# Fitting a helical minibinder to the FKBP-type domain of trigger factor

The site posed a problem of mixed chemistry: a cluster of aromatic and aliphatic side chains, bordered by irregular loops containing glycine, proline and polar residues. It belonged to the FKBP-type prolyl isomerase domain of trigger factor from Bradyrhizobium diazoefficiens, and a 69-residue minibinder had to meet it from regular helices. Structures and binding effects alike came from a predictive model's assessment of the interface, and none was measured.

Target sequence: GDRVTINFKGTINGEVFEGGTGEGIQVVIGSNTFIPGFEEQLTGIGAGETRTLKVSFPKNYMNDKLAGQPAEFETTATSIEAPQDI

Starting binder: SLRRMIDRLFAELERGASSDRARRVAAAVAMLRYGRMLAESDEPSERANRHFRRLMRRLLRGEARRRRQ

The two are predicted to dock like this:
């Protein structure tokens, strides 16, 4: 799948949480390496487009404020690269 | 195993983390990828959480202080 470079800001109940902000992060659509639902919601995103991704942290997560909570990631794609065979 | 997956994750992230800003980016990636690891595991996570936290602290502190010239 396409390689997308993103910036994101994660919130729970409207509040930014520590470690929830990322800049310049590369994600390959379809890789299934990020928290469930994250990459899937980026399908078809265009450069400069912002989407609110909705995911949930697992109940056994290390941070009690995050564990089991739904989170929103306001995510902007800054560049998109099509996959290369080599 | 969660421990092996955590070790592999941080090995990958350390290769790309050469500045304080790059290490913060790597930390955000680690948070999201660990969420998937935990979502796919039914095992108790307490030891894995401690191990992850230890490696995260080392990532954010150790490389900044031990950066090669």
């Amino acid at each position: 799948g396409d390689r997308v470079t993103i910036n994101f800001k994660g919130t729970i109940n409207g509040e930014v949480f520590e470690g929830g902000t990322g800049e310049g992060i590369q994600v390959v659509i379809g890789s299934n390496t990020f928290i469930p639902g994250f990459e899937e919601q980026l399908t078809g995103i265009g450069a400069g487009e912002t989407r609110t991704l909705k995911v949930s942290f697992p109940k056994n997560y290390m941070n009690d404020k995050l564990a089991g909570q739904p989170a929103e990631f306001e995510t902007t794609a800054t560049s998109i690269e099509a996959p290369q065979d080599i | 195993s969660l421990r092996r997956m955590i070790d592999r994750l941080f090995a990958e992230l350390e290769r790309g983390a050469s500045s304080d800003r790059a290490r913060r980016v790597a930390a955000a990636v680690a948070m999201l990828r660990y969420g998937r690891m935990l979502a796919e595991s039914d095992e108790p996570s307490e030891r894995a959480n401690r191990h992850f936290r230890r490696l995260m602290r080392r990532l954010l502190r150790g490389e900044a202080r031990r950066r090669r010239q």

Each step changed the parent, meaning the best design up to that point. Residues are the binder's unless assigned to the target.

## Step 1: R36L

R36, on helix 2, hydrogen-bonded to the backbone of target N32 and F34 and lay against target T33 and P36 as well. With leucine there, the design ranked far worse. No reliable pose emerged, plausibly because leucine lacks both arginine's reach and its side-chain hydrogen-bond donors.

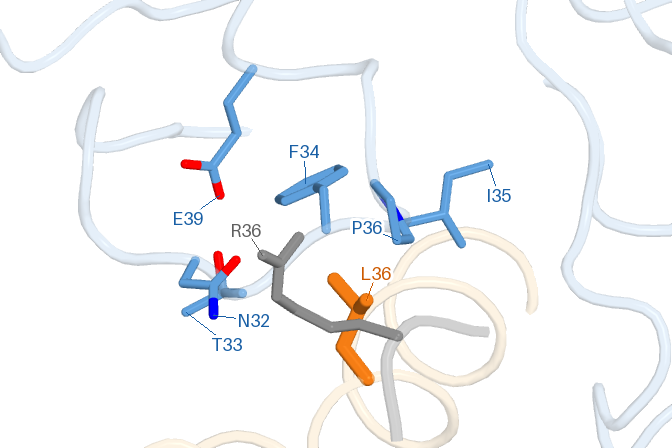
R36L beside target N32, T33, F34 and P36, with the old side chain gray, the new one orange and target residues blue. Dashes in these pictures mark polar contacts in a single prediction; a bond that most other predictions lack is treated as absent in the text.

## Step 2: R36N/L38W

Asparagine replaced R36 at the target's N32–P36 loop, and tryptophan replaced L38, which rested on target P58, N60 and Y61. The pair scored far below the parent and could not be placed with confidence. Asparagine may have been too short, tryptophan too bulky, or both.

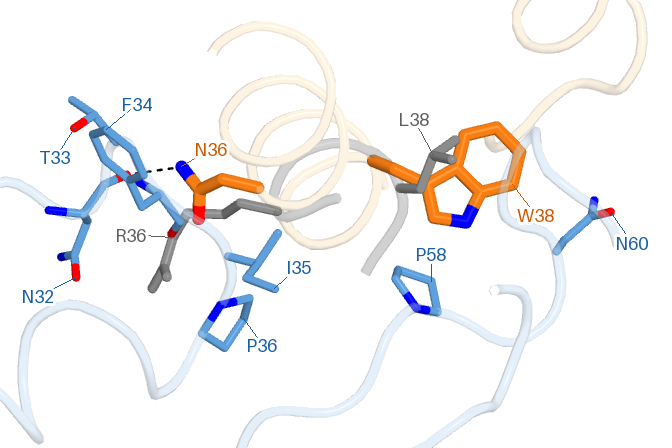
R36N/L38W with target N32, F34, P36, P58 and N60.

## Step 3: N49K

N49, on helix 3, hydrogen-bonded to the backbone of target N60 and touched target M62. Lysine was predicted to weaken binding. It kept the methionine contact but lost the hydrogen bond, while binder S45 lost both its bond and its packing with target N60. The short amide probably helped seat helix 3 against this loop.

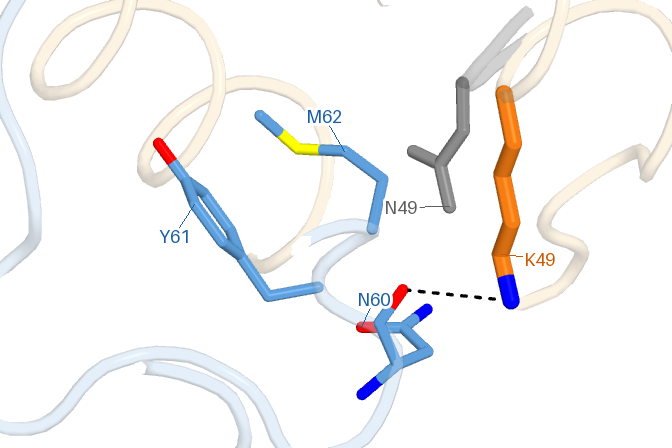
N49K near target N60, Y61 and M62.

## Step 4: N49E

The same asparagine, bonded to target N60, became glutamate. This variant ranked worse, and its placement was uncertain. Since both charges had fared poorly, losing the compact neutral amide seemed a likelier cause than the sign of the charge.

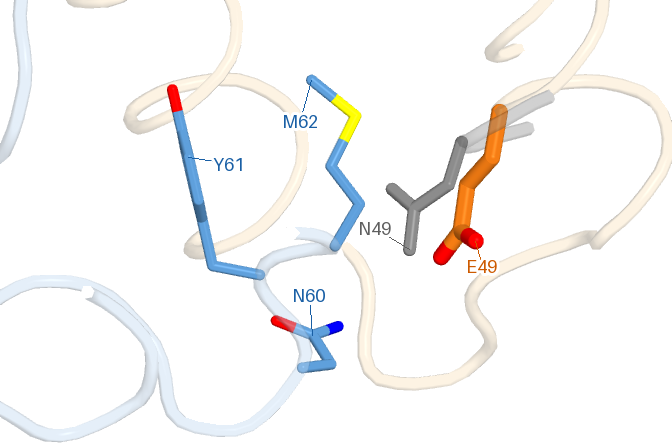
N49E beside target N60, Y61 and M62.

## Step 5: A39P

Proline replaced A39, a helix 2 residue touching target P36. The result was expected to be a much weaker binder and had no dependable pose. Proline lacks a backbone NH and may have distorted the helix.

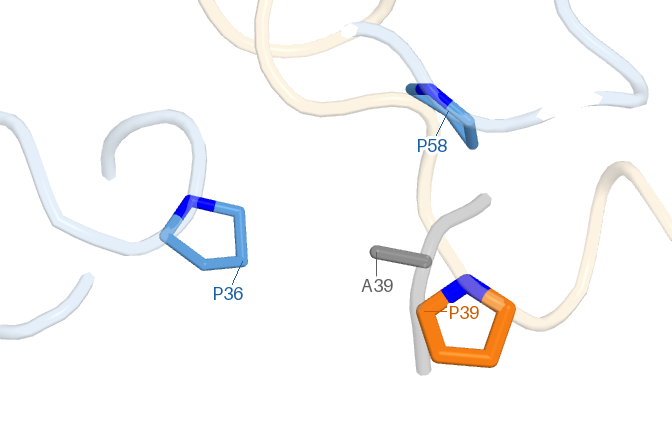
A39P overlaid on the parent's pose, with target P36 and P58.

## Step 6: L32F/R33M/R36L

L32 sat among target F8, F34, I35, F38 and F73, sharing a backbone hydrogen bond with that isoleucine. R33 touched target F34, and R36 bonded to the same loop. The triple change was far inferior by the score, with no trustworthy complex. R36L had been very costly alone, so the other two changes could not be judged.

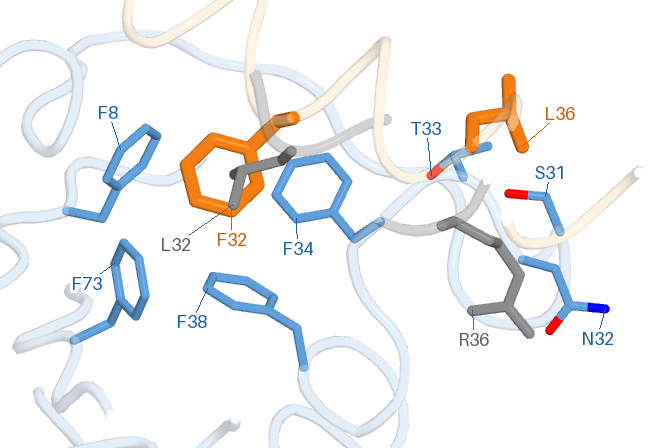
L32F and R36L with target F8, N32, F34, F38 and F73.

## Step 7: A39Y

Tyrosine replaced A39, whose only partner had been target P36. The design ranked better and became the parent. Y39 lay against target I35, P36, S56, F57 and P58 and hydrogen-bonded to the backbone of target S56 and F57. The gain likely came from a ring that covered proline surfaces while delivering a hydroxyl to backbone beyond alanine's reach.

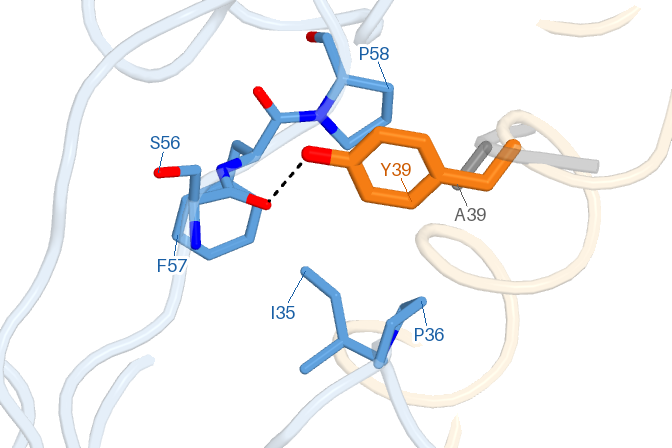
A39Y among target I35, P36, S56, F57 and P58.

## Step 8: R33E

R33, on helix 2, leaned on target F34. Glutamate was predicted to weaken binding greatly, and the pose became unreliable. Arginine's long, positive side chain generally suits an aromatic neighbour better than a carboxylate does, though that contact alone hardly explained so large a loss.

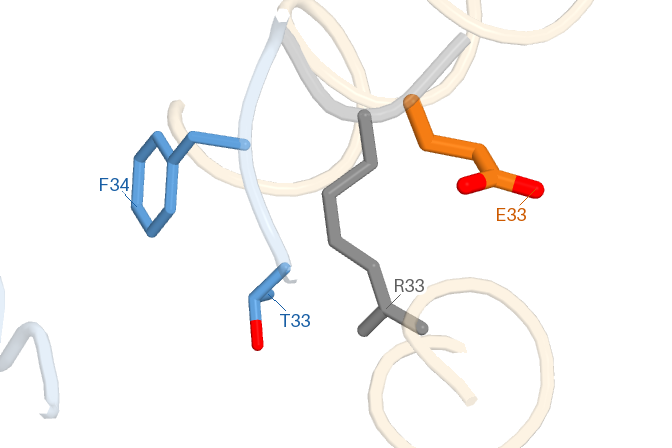
R33E next to target T33 and F34.

## Step 9: R36K/F52Q

Lysine replaced the loop-binding R36, and glutamine replaced F52, which met target M62 from helix 3. The variant scored far below the parent and gave no convincing pose. Lysine may have failed to reproduce arginine's hydrogen bonds despite keeping the charge, but lost hydrophobic packing at 52 could also have contributed.

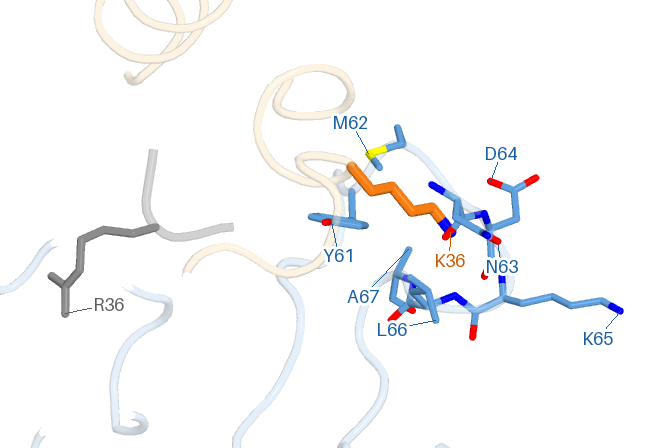
The R36K variant overlaid on the parent's pose, with target Y61 through A67 drawn.

## Step 10: R36M/N49M

Methionine replaced both R36, bonded to target N32 and F34, and N49, bonded to target N60. The design ranked far worse, leaving its position unresolved. Removing side-chain hydrogen bonds at two target loops was a plausible cause, although their shares could not be separated.

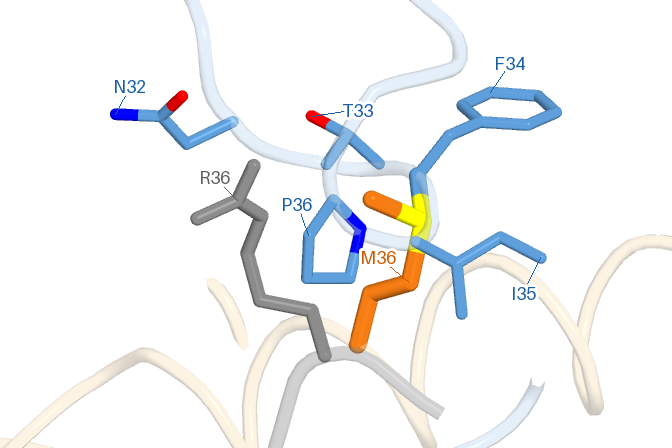
R36M beside target N32 through P36.

## Step 11: L38I/Y39E/N49E

L38 had touched target P58, N60 and Y61, Y39 had spanned target P36 and S56–P58, and N49 had bonded to target N60. Together the changes were predicted to weaken binding sharply. No firm pose was available to inspect. N49E had already hurt alone, and losing the tyrosine probably added to the cost.

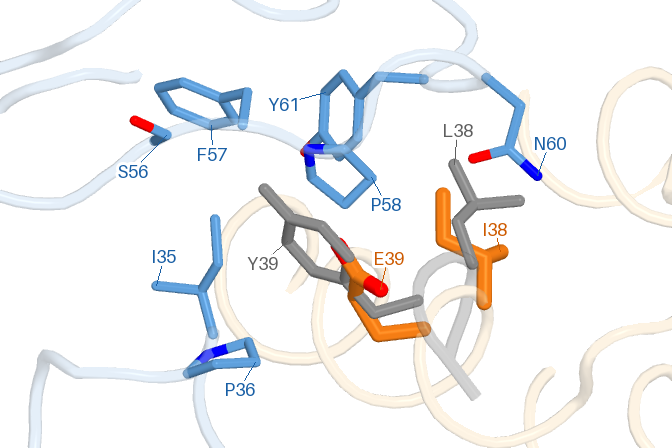
Y39E and L38I with target P36, S56, F57, P58 and Y61.

## Step 12: L38F

L38 alone became phenylalanine, opposite target P58, N60 and Y61. This was far inferior to the parent by the score, and the binder's placement was doubtful. Hydrophobicity was apparently insufficient, and the rigid ring may not have fitted leucine's space.

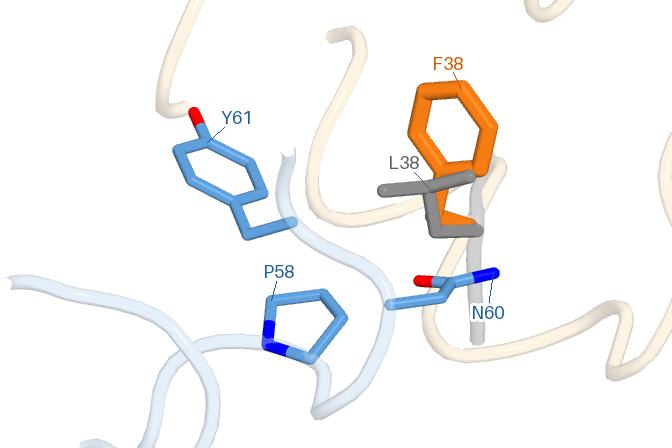
L38F facing target P58, N60 and Y61.

## Step 13: V25Q

Glutamine replaced V25, which touched target I25 from helix 2. The variant scored above the parent and was carried forward. Q25 met target G22 and E23 and hydrogen-bonded to the latter's backbone. Its longer, polar side chain seemed to exploit a strand edge that valine could not bond to.

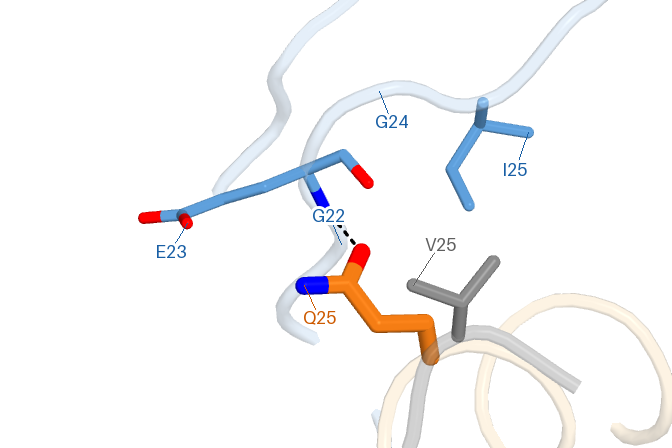
V25Q along target G22, E23, G24 and I25.

## Step 14: A28R/G35S

On helix 2, A28 touched target F8, while G35 only grazed target I35, P58 and Y61. The double variant was expected to be a stronger binder and became the parent.

R28 kept the contact with target F8 and added packing and backbone hydrogen bonds at target G19 and T21. S35 settled against target I35 and P58. Binder M31 traded its contact with target G19 and its bond to target Y61 for packing against target F57 and F73, while binder L32 lost touch with target F73. The new bonds may have helped, but neither change was tested alone.

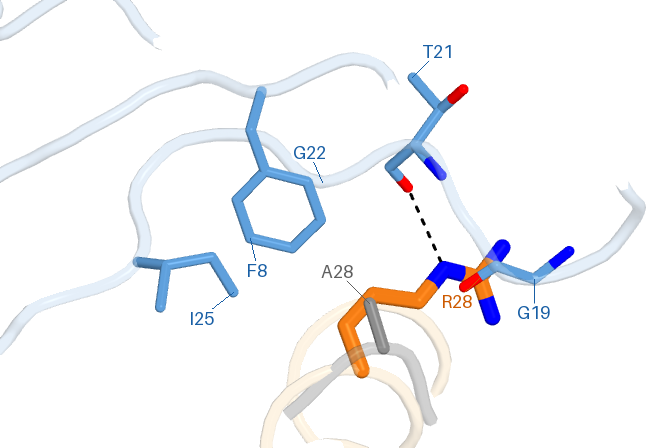
A28R with target F8, G19 and T21.

## Step 15: Q25L

Q25 now lay against target G22, E23 and I25, still bonded to the strand's backbone. Leucine ranked far worse and yielded no credible pose. Like valine, it lacked a polar tip, supporting the inference that the amide's hydrogen bond mattered.

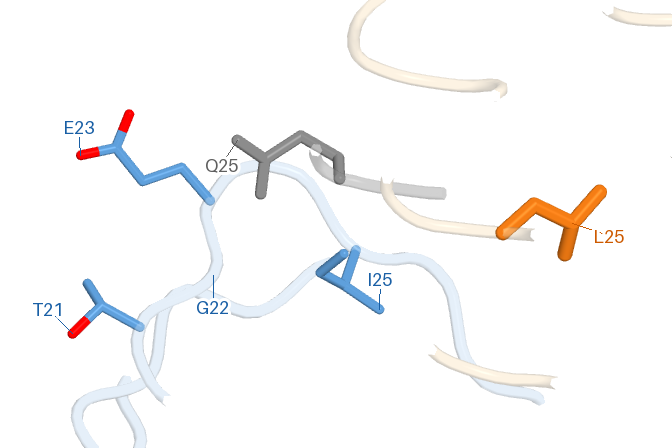
Q25L overlaid on the parent's pose, with target T21, G22, E23 and I25.

## Step 16: S45A/F52I/R53K

On helix 3, S45 touched target N60, while F52 and R53 touched target M62, the arginine also bonding to its backbone. The combination was superior by the score and was kept. A45, I52 and K53 made the same contacts as their predecessors, so the contacts did not explain the gain.

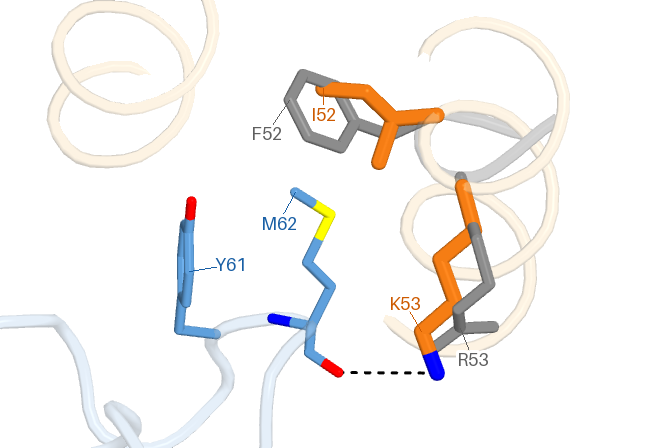
R53K and F52I near target Y61 and M62.

## Step 17: L32T/R36Y/Y39L

L32 sat against target F8, F34 and F38, R36 bonded to target N32 and F34, and Y39 to target S56 and F57. The variant scored far below the parent, without a settled pose. Reduced hydrophobic burial and lost hydrogen bonds were both possible causes.

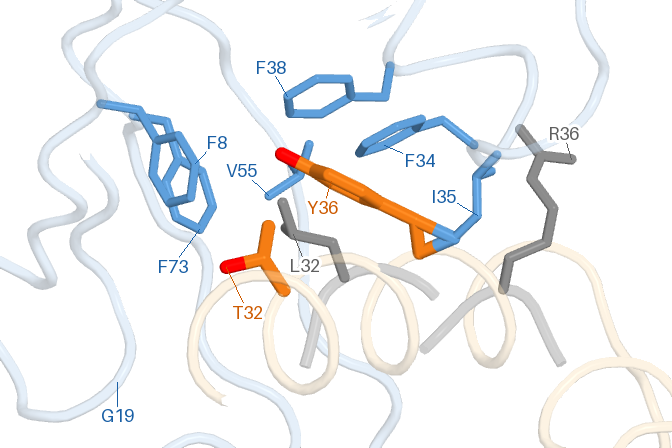
R36Y and L32T with target F8, F34, I35, F38 and F73.

## The resulting design

The best design came from step 16 and carried V25Q/A28R/G35S/A39Y/S45A/F52I/R53K. It ranked far better than the start, with a confidently predicted interface that also included a salt bridge from binder R21 to target E23.

Final binder: SLRRMIDRLFAELERGASSDRARRQAARVAMLRYSRMLYESDEPAERANRHIKRLMRRLLRGEARRRRQ

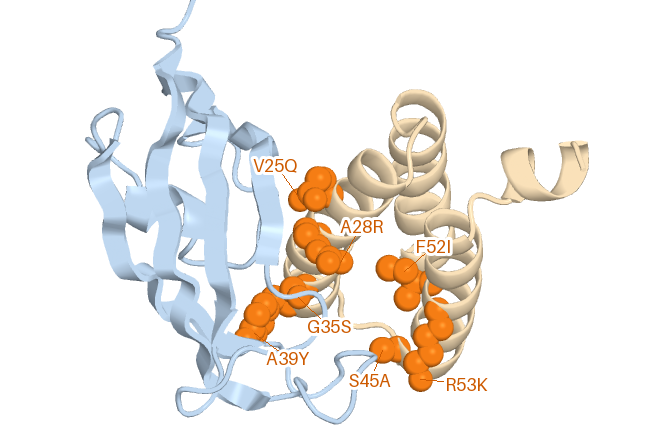
The final complex, with the target pale blue, the binder pale orange and side chains differing from the start as orange spheres.

## What the target asked of a binder

The predictions favored a hydrophobic centre on helix 2, with V29 against target I25, M31 and L32 among the target's phenylalanines, and L38 beside target P58 and Y61.

Around that centre, they favored side chains able to hydrogen-bond to the target's backbone: glutamine at 25, arginine at 36, tyrosine at 39 and asparagine at 49, each supported by a single change. Arginine at 28 fitted this pattern but was tested only alongside serine at 35. Helix 3 accepted alanine at 45, isoleucine at 52 and lysine at 53 as a set.

The predictions disfavored leucine at 25 or 36, glutamate in place of R33, phenylalanine at 38, proline at 39, and either lysine or glutamate at 49. Every variant lacking R36 ranked far worse, although most carried other changes too.